# A minibinder against BrxF

The starting design is a helical minibinder of 71 residues that lays its second and fourth helices against a bacterial target, the BREX-3 system P-loop-containing protein BrxF. All the complexes described here are computer models, and the binding outcomes are predictions drawn from them.

Target sequence: MKLLSTLIKSFNVNMDLLKKITIPIIFCSLEPRLIKLIDECKYQKLSLNLELSKTLLKKEIHNRTQFVTDEVMEIVNSKHGPIFLIDYEMLFDPRYQIDVIKLFCELSRKTQIIVKWCGTFEDNHLIFATPDYSDYHSYNINNYQIICVN

Starting binder: SNKEIAEAKAKRFQELAKLYKQTTDPEEKKRYKKEMKEIMLFLVENPEILDQVDPDLKRFMYQHVPLYPLN

Folding the sequences together gives this model.
Amino acid sequence: MKLLSTLIKSFNVNMDLLKKITIPIIFCSLEPRLIKLIDECKYQKLSLNLELSKTLLKKEIHNRTQFVTDEVMEIVNSKHGPIFLIDYEMLFDPRYQIDVIKLFCELSRKTQIIVKWCGTFEDNHLIFATPDYSDYHSYNINNYQIICVN
Amino acid sequence: SNKEIAEAKAKRFQELAKLYKQTTDPEEKKRYKKEMKEIMLFLVENPEILDQVDPDLKRFMYQHVPLYPLN
């Protein structure tokens, strides 16, 4: 069976959904009502840019995709409760060779994960940057088991 | 103040990034990269100061982190 995403509108997001997710929810926009619900469900904000940088700036030898992926998993797995991912744009650097949406799916297997998308959403694609940038990415949501809120 | 420190560090980082791009001398490149790394280490260890850095400039600085473990 082909992996299929679910695209929903913000008004369909409620506390039951946020408390029981088993796949990532990716927010393409956030309104005050959603922010309040996320806070009420005790989601913890996590900056991967900050936390990953603390490690990578001290560990200079290993720059492979698996090393960075393992570090991200360690950071997330060390937290208690559900995680709201913010500030993770460094993962799009082509030198890491990471499928960032796949990584979110992997993280969600142990930890409830929601994400504020840091780019745009068009035609069922999560887009970061523009094609003339080296860290440009376009993800067809139909290739991933995720919930997108637009 | 934390804001004054943040602005000074970020300004120096931008100057170093420009010098790093412009120089062809391998020893100068190493020196600029080392100083940029030291600035970033200071900021990530002092998040209250890092939070005072302009968001666009902070993002620029994070984009330079791969230089250090990859080189």

From binder helix 2, Lys37, Met40, Leu41 and Val44 gather around the target's Leu57, while Glu45 forms a salt bridge with its Lys58. From helix 4, Tyr62 rests on target Asn49, Leu50 and Ser53, Val65 on Ser53, Leu56, Leu57 and Met90, Pro66 on Asp93 and Tyr96, and Tyr68 on Leu57.

Each step modifies the best design so far, and its substitutions are carried forward only if predicted binding improves.

## Around target Leu50 and Glu89

Step 1 puts methionine in place of Leu41 and tyrosine in place of Leu50 in the binder, which is now predicted to bind less readily. On helix 2, Met41 keeps leucine's contact with target Leu57 but not with Lys58. On helix 3, Tyr50 packs against the target's own Leu50, previously only grazed, and hydrogen-bonds to its Asp87. The binder shifts, however, losing its Glu45 salt bridge and the packing of Tyr62 and Val65 on target Ser53, which may outweigh the gains.

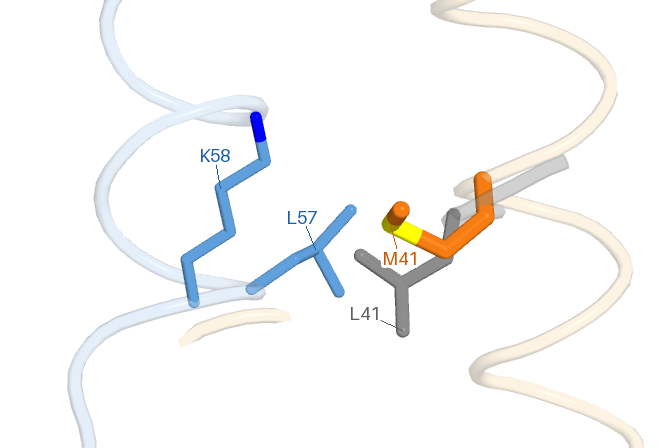
Methionine in place of Leu41 beside target Leu57 and Lys58, with the old side chain gray, the new one orange and target residues blue. Only one of the repeated predictions is pictured each time, with dashes for its possible hydrogen bonds; a bond that most other predictions lack is treated as absent in the text.

In step 2, judged against the best design so far, glutamate in place of Pro47 with leucine in place of Gln63 confers improved predicted binding. Proline made no steady contact from helix 3, whereas Glu47 packs on target Leu50 and pairs with Lys54, despite the like charge of Glu51 nearby. On helix 4, Leu63 trades glutamine's glancing contacts for packing on target Glu89 and Met90. The pose shifts, and binder Leu67 takes over from Val65 on target Leu56 and Leu57. Either substitution could be responsible, and both are kept.

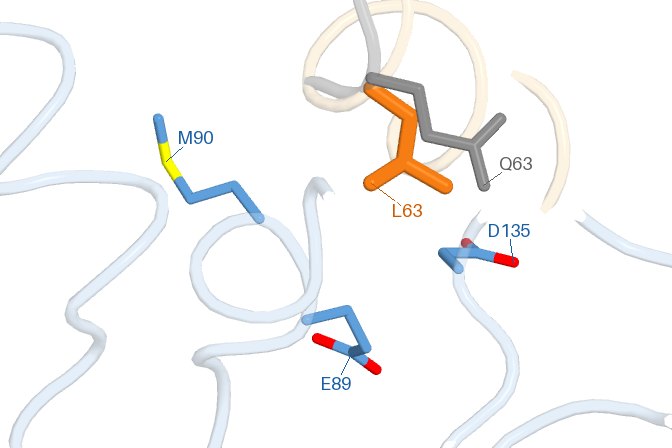
Leucine in place of Gln63, with target Glu89, Met90 and Asp135.

## Helix 4 and the target's nonpolar patch

Due to leucine in place of Tyr68 in step 3, the modeled interaction is reinforced. This helix 4 tyrosine had come to lie against target Ile61, Arg64, Arg95 and Tyr96, while leucine settles on Leu57. The binder moves again, with Leu67 withdrawing from target Leu56 and Leu57 and Val65 returning to Ser53, Leu57 and Met90. The smaller side chain may let the helix seat better, and it is carried forward.

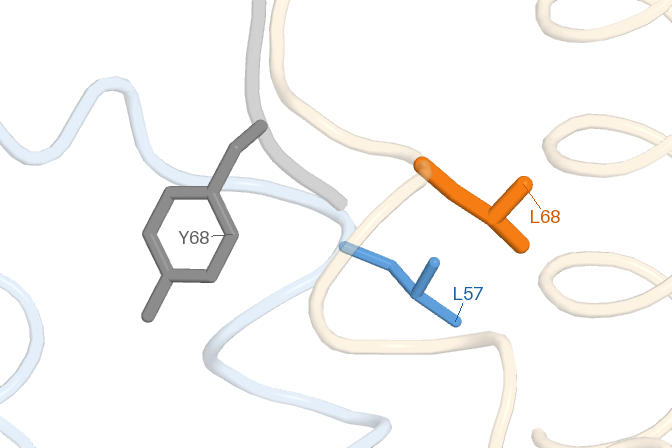
Leucine in place of Tyr68 near target Leu57, with the old binder laid onto the new pose.

In step 4, serine in place of Val65 likely disfavors complex formation, and strongly. Valine packs on target Ser53, Leu57 and Met90, but the small, polar serine finds no steady partner. As the pose shifts, binder Met40 leaves target Leu57 and Pro66 leaves Asp93 and Tyr96, suggesting that valine steadies its surroundings too.

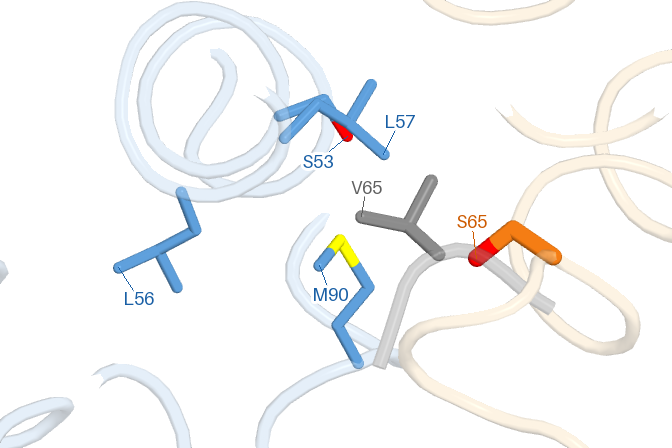
Serine in place of Val65, with target Ser53, Leu56, Leu57 and Met90.

For step 5, the variant with phenylalanine in place of Tyr62, we'd expect stronger binding than for the best design so far. The helix 4 ring stays on target Asn49 and Leu50 and now also meets Ser53. Shedding the hydroxyl may let it fit more closely without burying a polar group. Phe62 is retained.

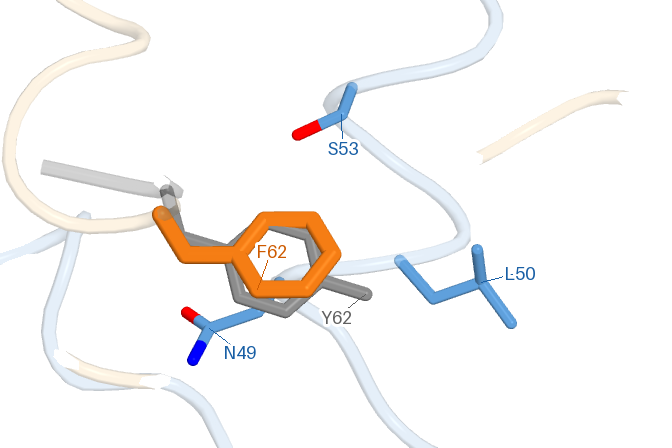
Phenylalanine in place of Tyr62, with target Asn49, Leu50 and Ser53.

Introduce tyrosine in place of Val65 and glutamate in place of Pro69, as step 6 does, and you get a steep decline in predicted binding. No reliable pose emerges, so the new contacts are unknown. Tyrosine may be too bulky for valine's seat, though removing the loop proline, which only skims target Leu56, Leu57, Lys59 and Glu60, could also matter.

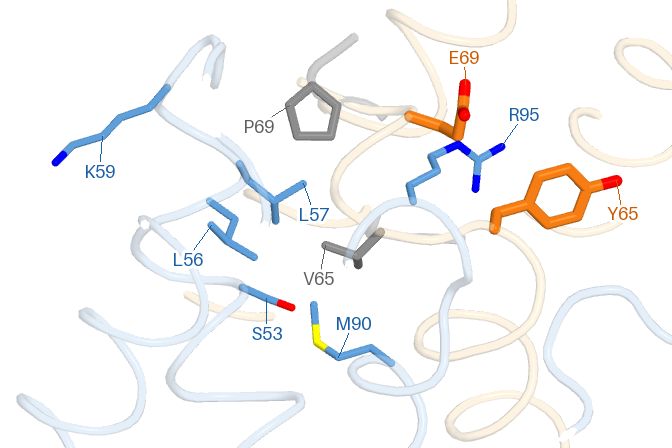
Tyrosine in place of Val65 and glutamate in place of Pro69, laid onto the earlier pose, with target Leu56, Leu57, Lys59 and Met90.

Step 7 puts arginine in place of Leu41 and methionine in place of Pro66, and the binder is predicted to bind far less readily. Arg41 exchanges packing on target Leu57 and Lys58 for a hydrogen bond to the Leu57 backbone. Met66 leaves proline's seat on target Asp93 and Tyr96 for Leu56 and Leu57, keeping Met90 and bonding through its backbone to Arg95. Binder Val44, Glu45 and Val65 each lose a contact, so both helices seem disturbed.

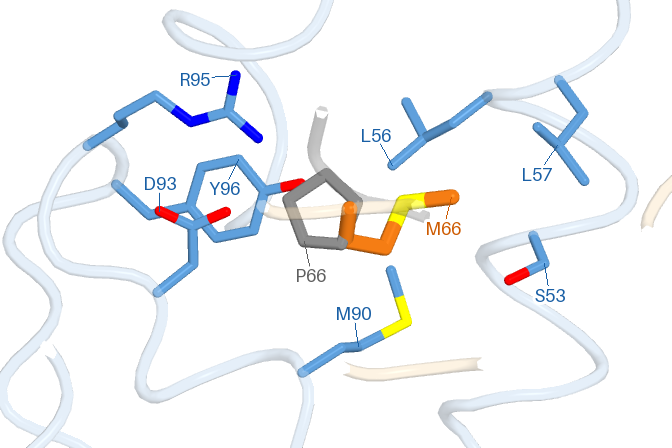
Methionine in place of Pro66, with target Leu56, Leu57, Met90, Asp93, Arg95 and Tyr96.

In step 8, alanine in place of Arg59 with tryptophan in place of Phe62 confers greatly diminished predicted binding relative to the best design so far. Alanine cannot replace the salt bridge and packing that arginine makes from helix 4 to target Glu89. Tryptophan keeps target Asn49 and Leu50 but loses Ser53, perhaps because the larger ring fits less well. Their shares of the loss cannot be separated.

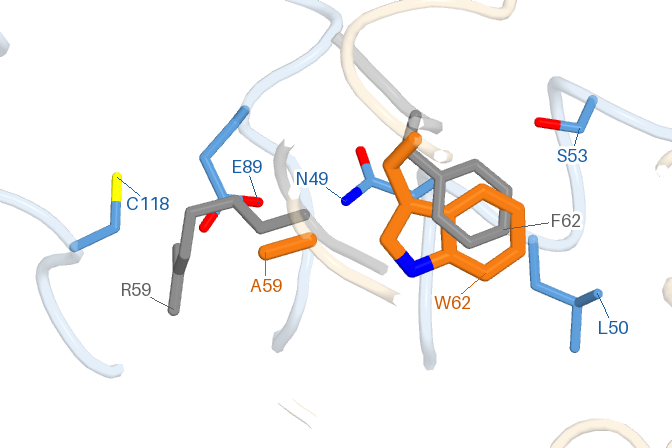
Tryptophan in place of Phe62 and alanine in place of Arg59, with target Asn49, Leu50, Ser53 and Glu89.

## Beside target Met90, Asp93 and Tyr96

Due to leucine in place of Glu45 and valine in place of Pro66 in step 9, the modeled interaction is severely undermined. Leu45 gives up the salt bridge to target Lys58 and gains nothing steady, while its helix 2 neighbors Leu41 and Val44 come off target Leu57. Val66 keeps target Asp93 and Tyr96 but swaps Met90 for Arg95. Either substitution may contribute.

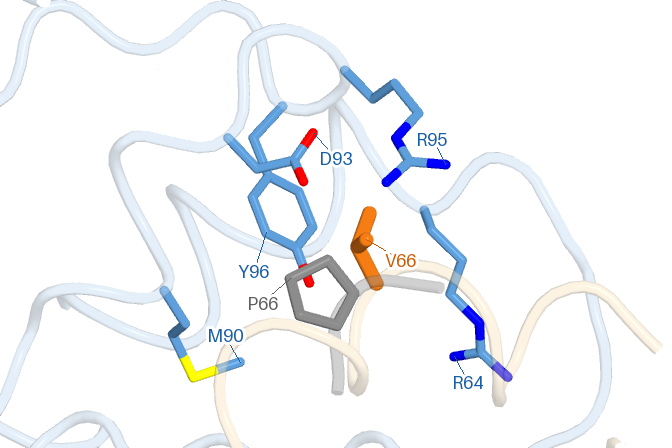
Valine in place of Pro66, with target Met90, Asp93, Arg95 and Tyr96.

In step 10, asparagine in place of Val65 likely disfavors complex formation by a wide margin. Like serine, it holds none of valine's contacts, and the shifted pose lifts binder Pro66 off target Met90, Asp93 and Tyr96. Asparagine is nearer valine's size, so polarity seems to be part of the problem.

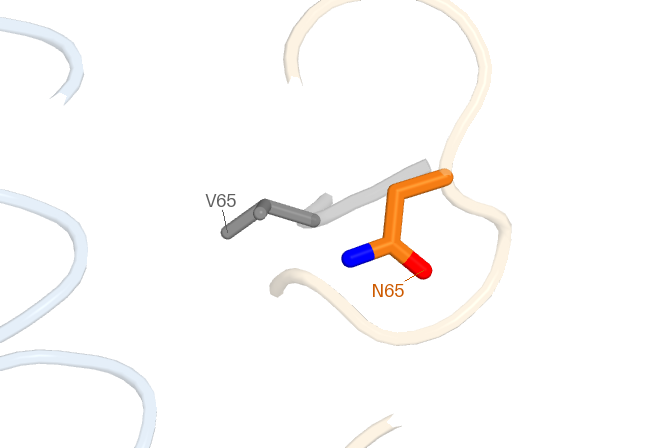
Asparagine in place of Val65, with the old binder laid onto the new pose and no target residue close enough to draw.

For step 11, with methionine in place of Pro66 alone, we'd expect much weaker binding than for the best design so far. Methionine reaches target Leu56 and Met90 and bonds through its backbone to Arg95, but abandons Asp93 and Tyr96. Binder Val65 loses target Ser53 and Met90, and Leu68 loses Leu57. This substitution could therefore account for step 7 by itself, leaving the effect of Arg41 open.

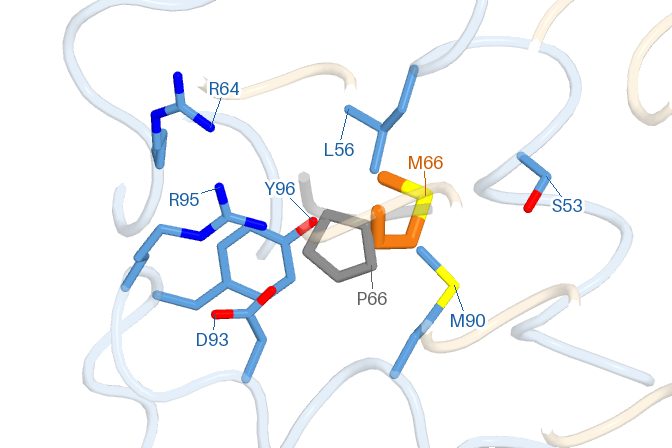
Methionine in place of Pro66, with target Leu56, Met90, Asp93, Arg95 and Tyr96.

Introduce tyrosine in place of Pro66 in step 12, and the result is a sharp decline in predicted binding. Tyrosine packs on target Leu56 and Met90 and hydrogen-bonds to Ser53 and Arg95, but the pose shifts and binder Val65 loses its seat entirely. Proline's compact, rigid ring probably shapes helix 4 in a way that the replacements do not.

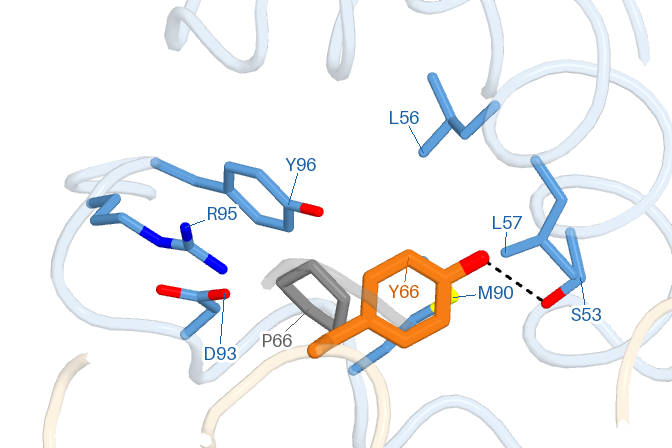
Tyrosine in place of Pro66, with target Ser53, Leu56, Met90, Asp93, Arg95 and Tyr96.

## Target Leu57 and the wider binding surface

Step 13 puts valine in place of Leu68, and the binder is predicted to bind less readily. The shorter side chain no longer holds target Leu57, and a new contact between binder Leu70 and target Arg95 evidently does not compensate. Leucine seems to offer the right reach, between valine and tyrosine.

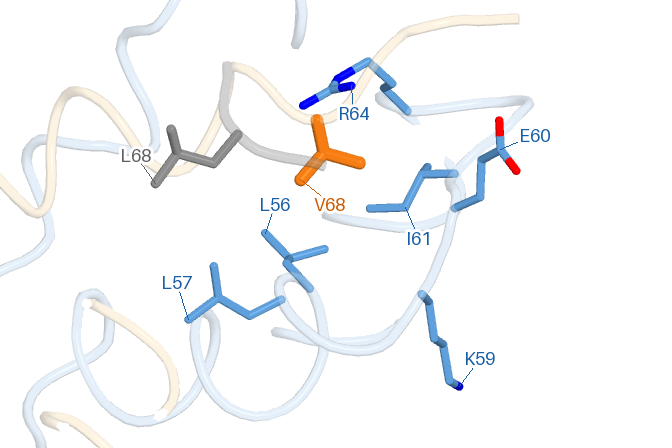
Valine in place of Leu68, with target Leu56, Leu57, Ile61 and Arg64.

In step 14, against the best design so far, glutamine in place of Met40 confers much poorer predicted binding. Methionine packs from helix 2 on target Leu57, while the variant yields no dependable pose. A polar amide is plausibly a poor partner for that leucine, but there are no contacts to confirm it.

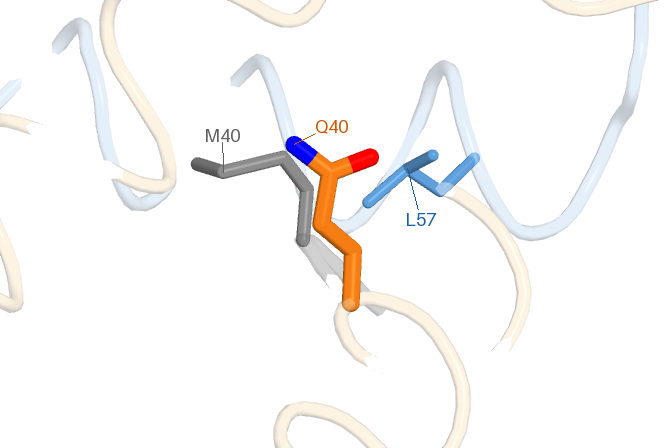
Glutamine in place of Met40, with target Leu57.

With isoleucine in place of Leu67 in step 15, the modeled interaction is essentially undisturbed. Both isomers pack from helix 4 on target Arg95, so branching appears to matter little here. Leucine stays.

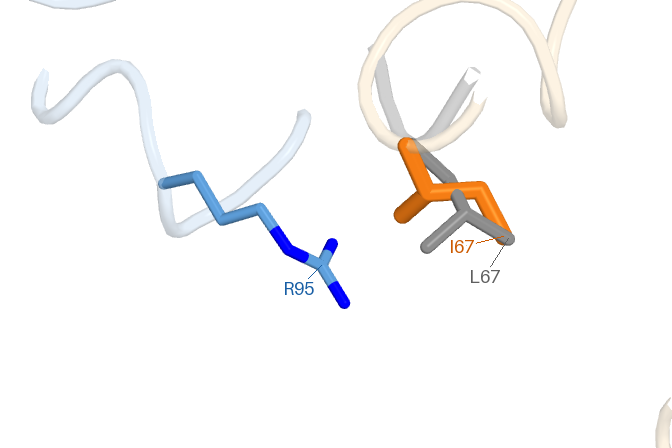
Isoleucine in place of Leu67, with target Arg95.

In step 16, glutamine in place of Val44 likely disfavors complex formation considerably. Glutamine retains target Leu50 and Lys54 but trades Leu57 for Ser53, and the adjacent binder Glu45 loses its salt bridge to target Lys58. A longer, polar side chain seems to unsettle this part of helix 2.

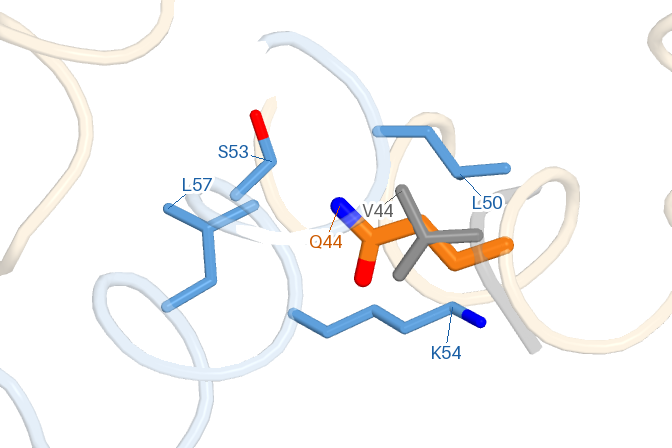
Glutamine in place of Val44, with target Leu50, Ser53, Lys54 and Leu57.

For step 17, with tyrosine in place of Phe62 and glutamine in place of Leu63, we'd expect far weaker binding than for the best design so far. Both restore starting residues. Tyr62 adds target Met90 to the ring's contacts, but binder Pro66 loses that methionine, and Gln63 gives up packing on target Glu89 to merely brush Asp93, Arg95 and Asp135. The gap exceeds that between tyrosine and phenylalanine in step 5, suggesting that Leu63 matters as well.

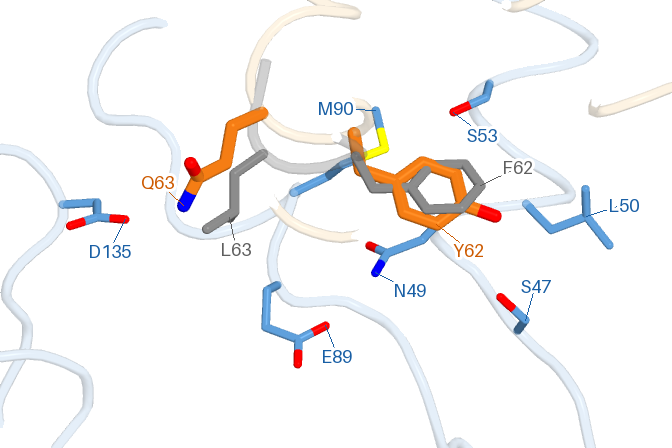
Tyrosine in place of Phe62 and glutamine in place of Leu63, with target Asn49, Leu50, Ser53, Glu89, Met90 and Asp135.

## What the target asks of a binder

The best design overall comes from step 5 and carries Glu47, Phe62, Leu63 and Leu68. It has a confidently modeled interface and is predicted to bind far better than the starting design.

Final binder: SNKEIAEAKAKRFQELAKLYKQTTDPEEKKRYKKEMKEIMLFLVENEEILDQVDPDLKRFMFLHVPLLPLN

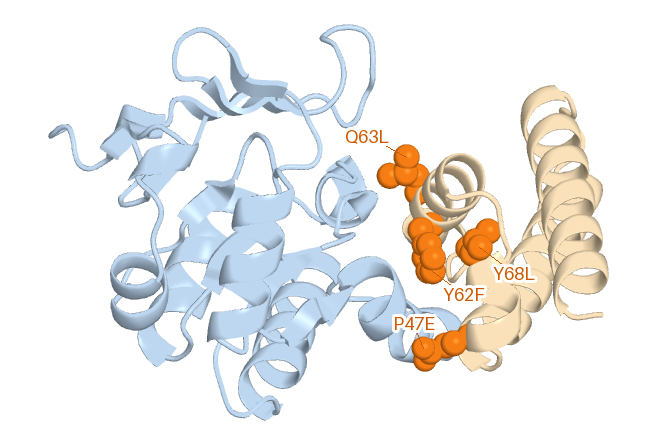
The whole final complex, with the target pale blue, the binder pale orange and side chains that differ from the start as orange spheres.

The predictions favor a nonpolar enclosure of target Leu57, built from binder Met40, Leu41, Val44, Val65 and Leu68. They prefer a compact hydrophobic residue at binder position 65, proline at 66 against target Met90, Asp93 and Tyr96, phenylalanine at 62 and probably leucine at 63. Position 67 accepts leucine or isoleucine. Around this core, the favored design pairs binder Glu45, Glu47 and Arg59 with target Lys58, Lys54 and Glu89 respectively, although none of these salt bridges is tested alone.

The predictions argue against polar side chains at binder positions 40, 44 and 65, against valine or tyrosine at 68, and against replacing Pro66, even when doing so adds hydrogen bonds.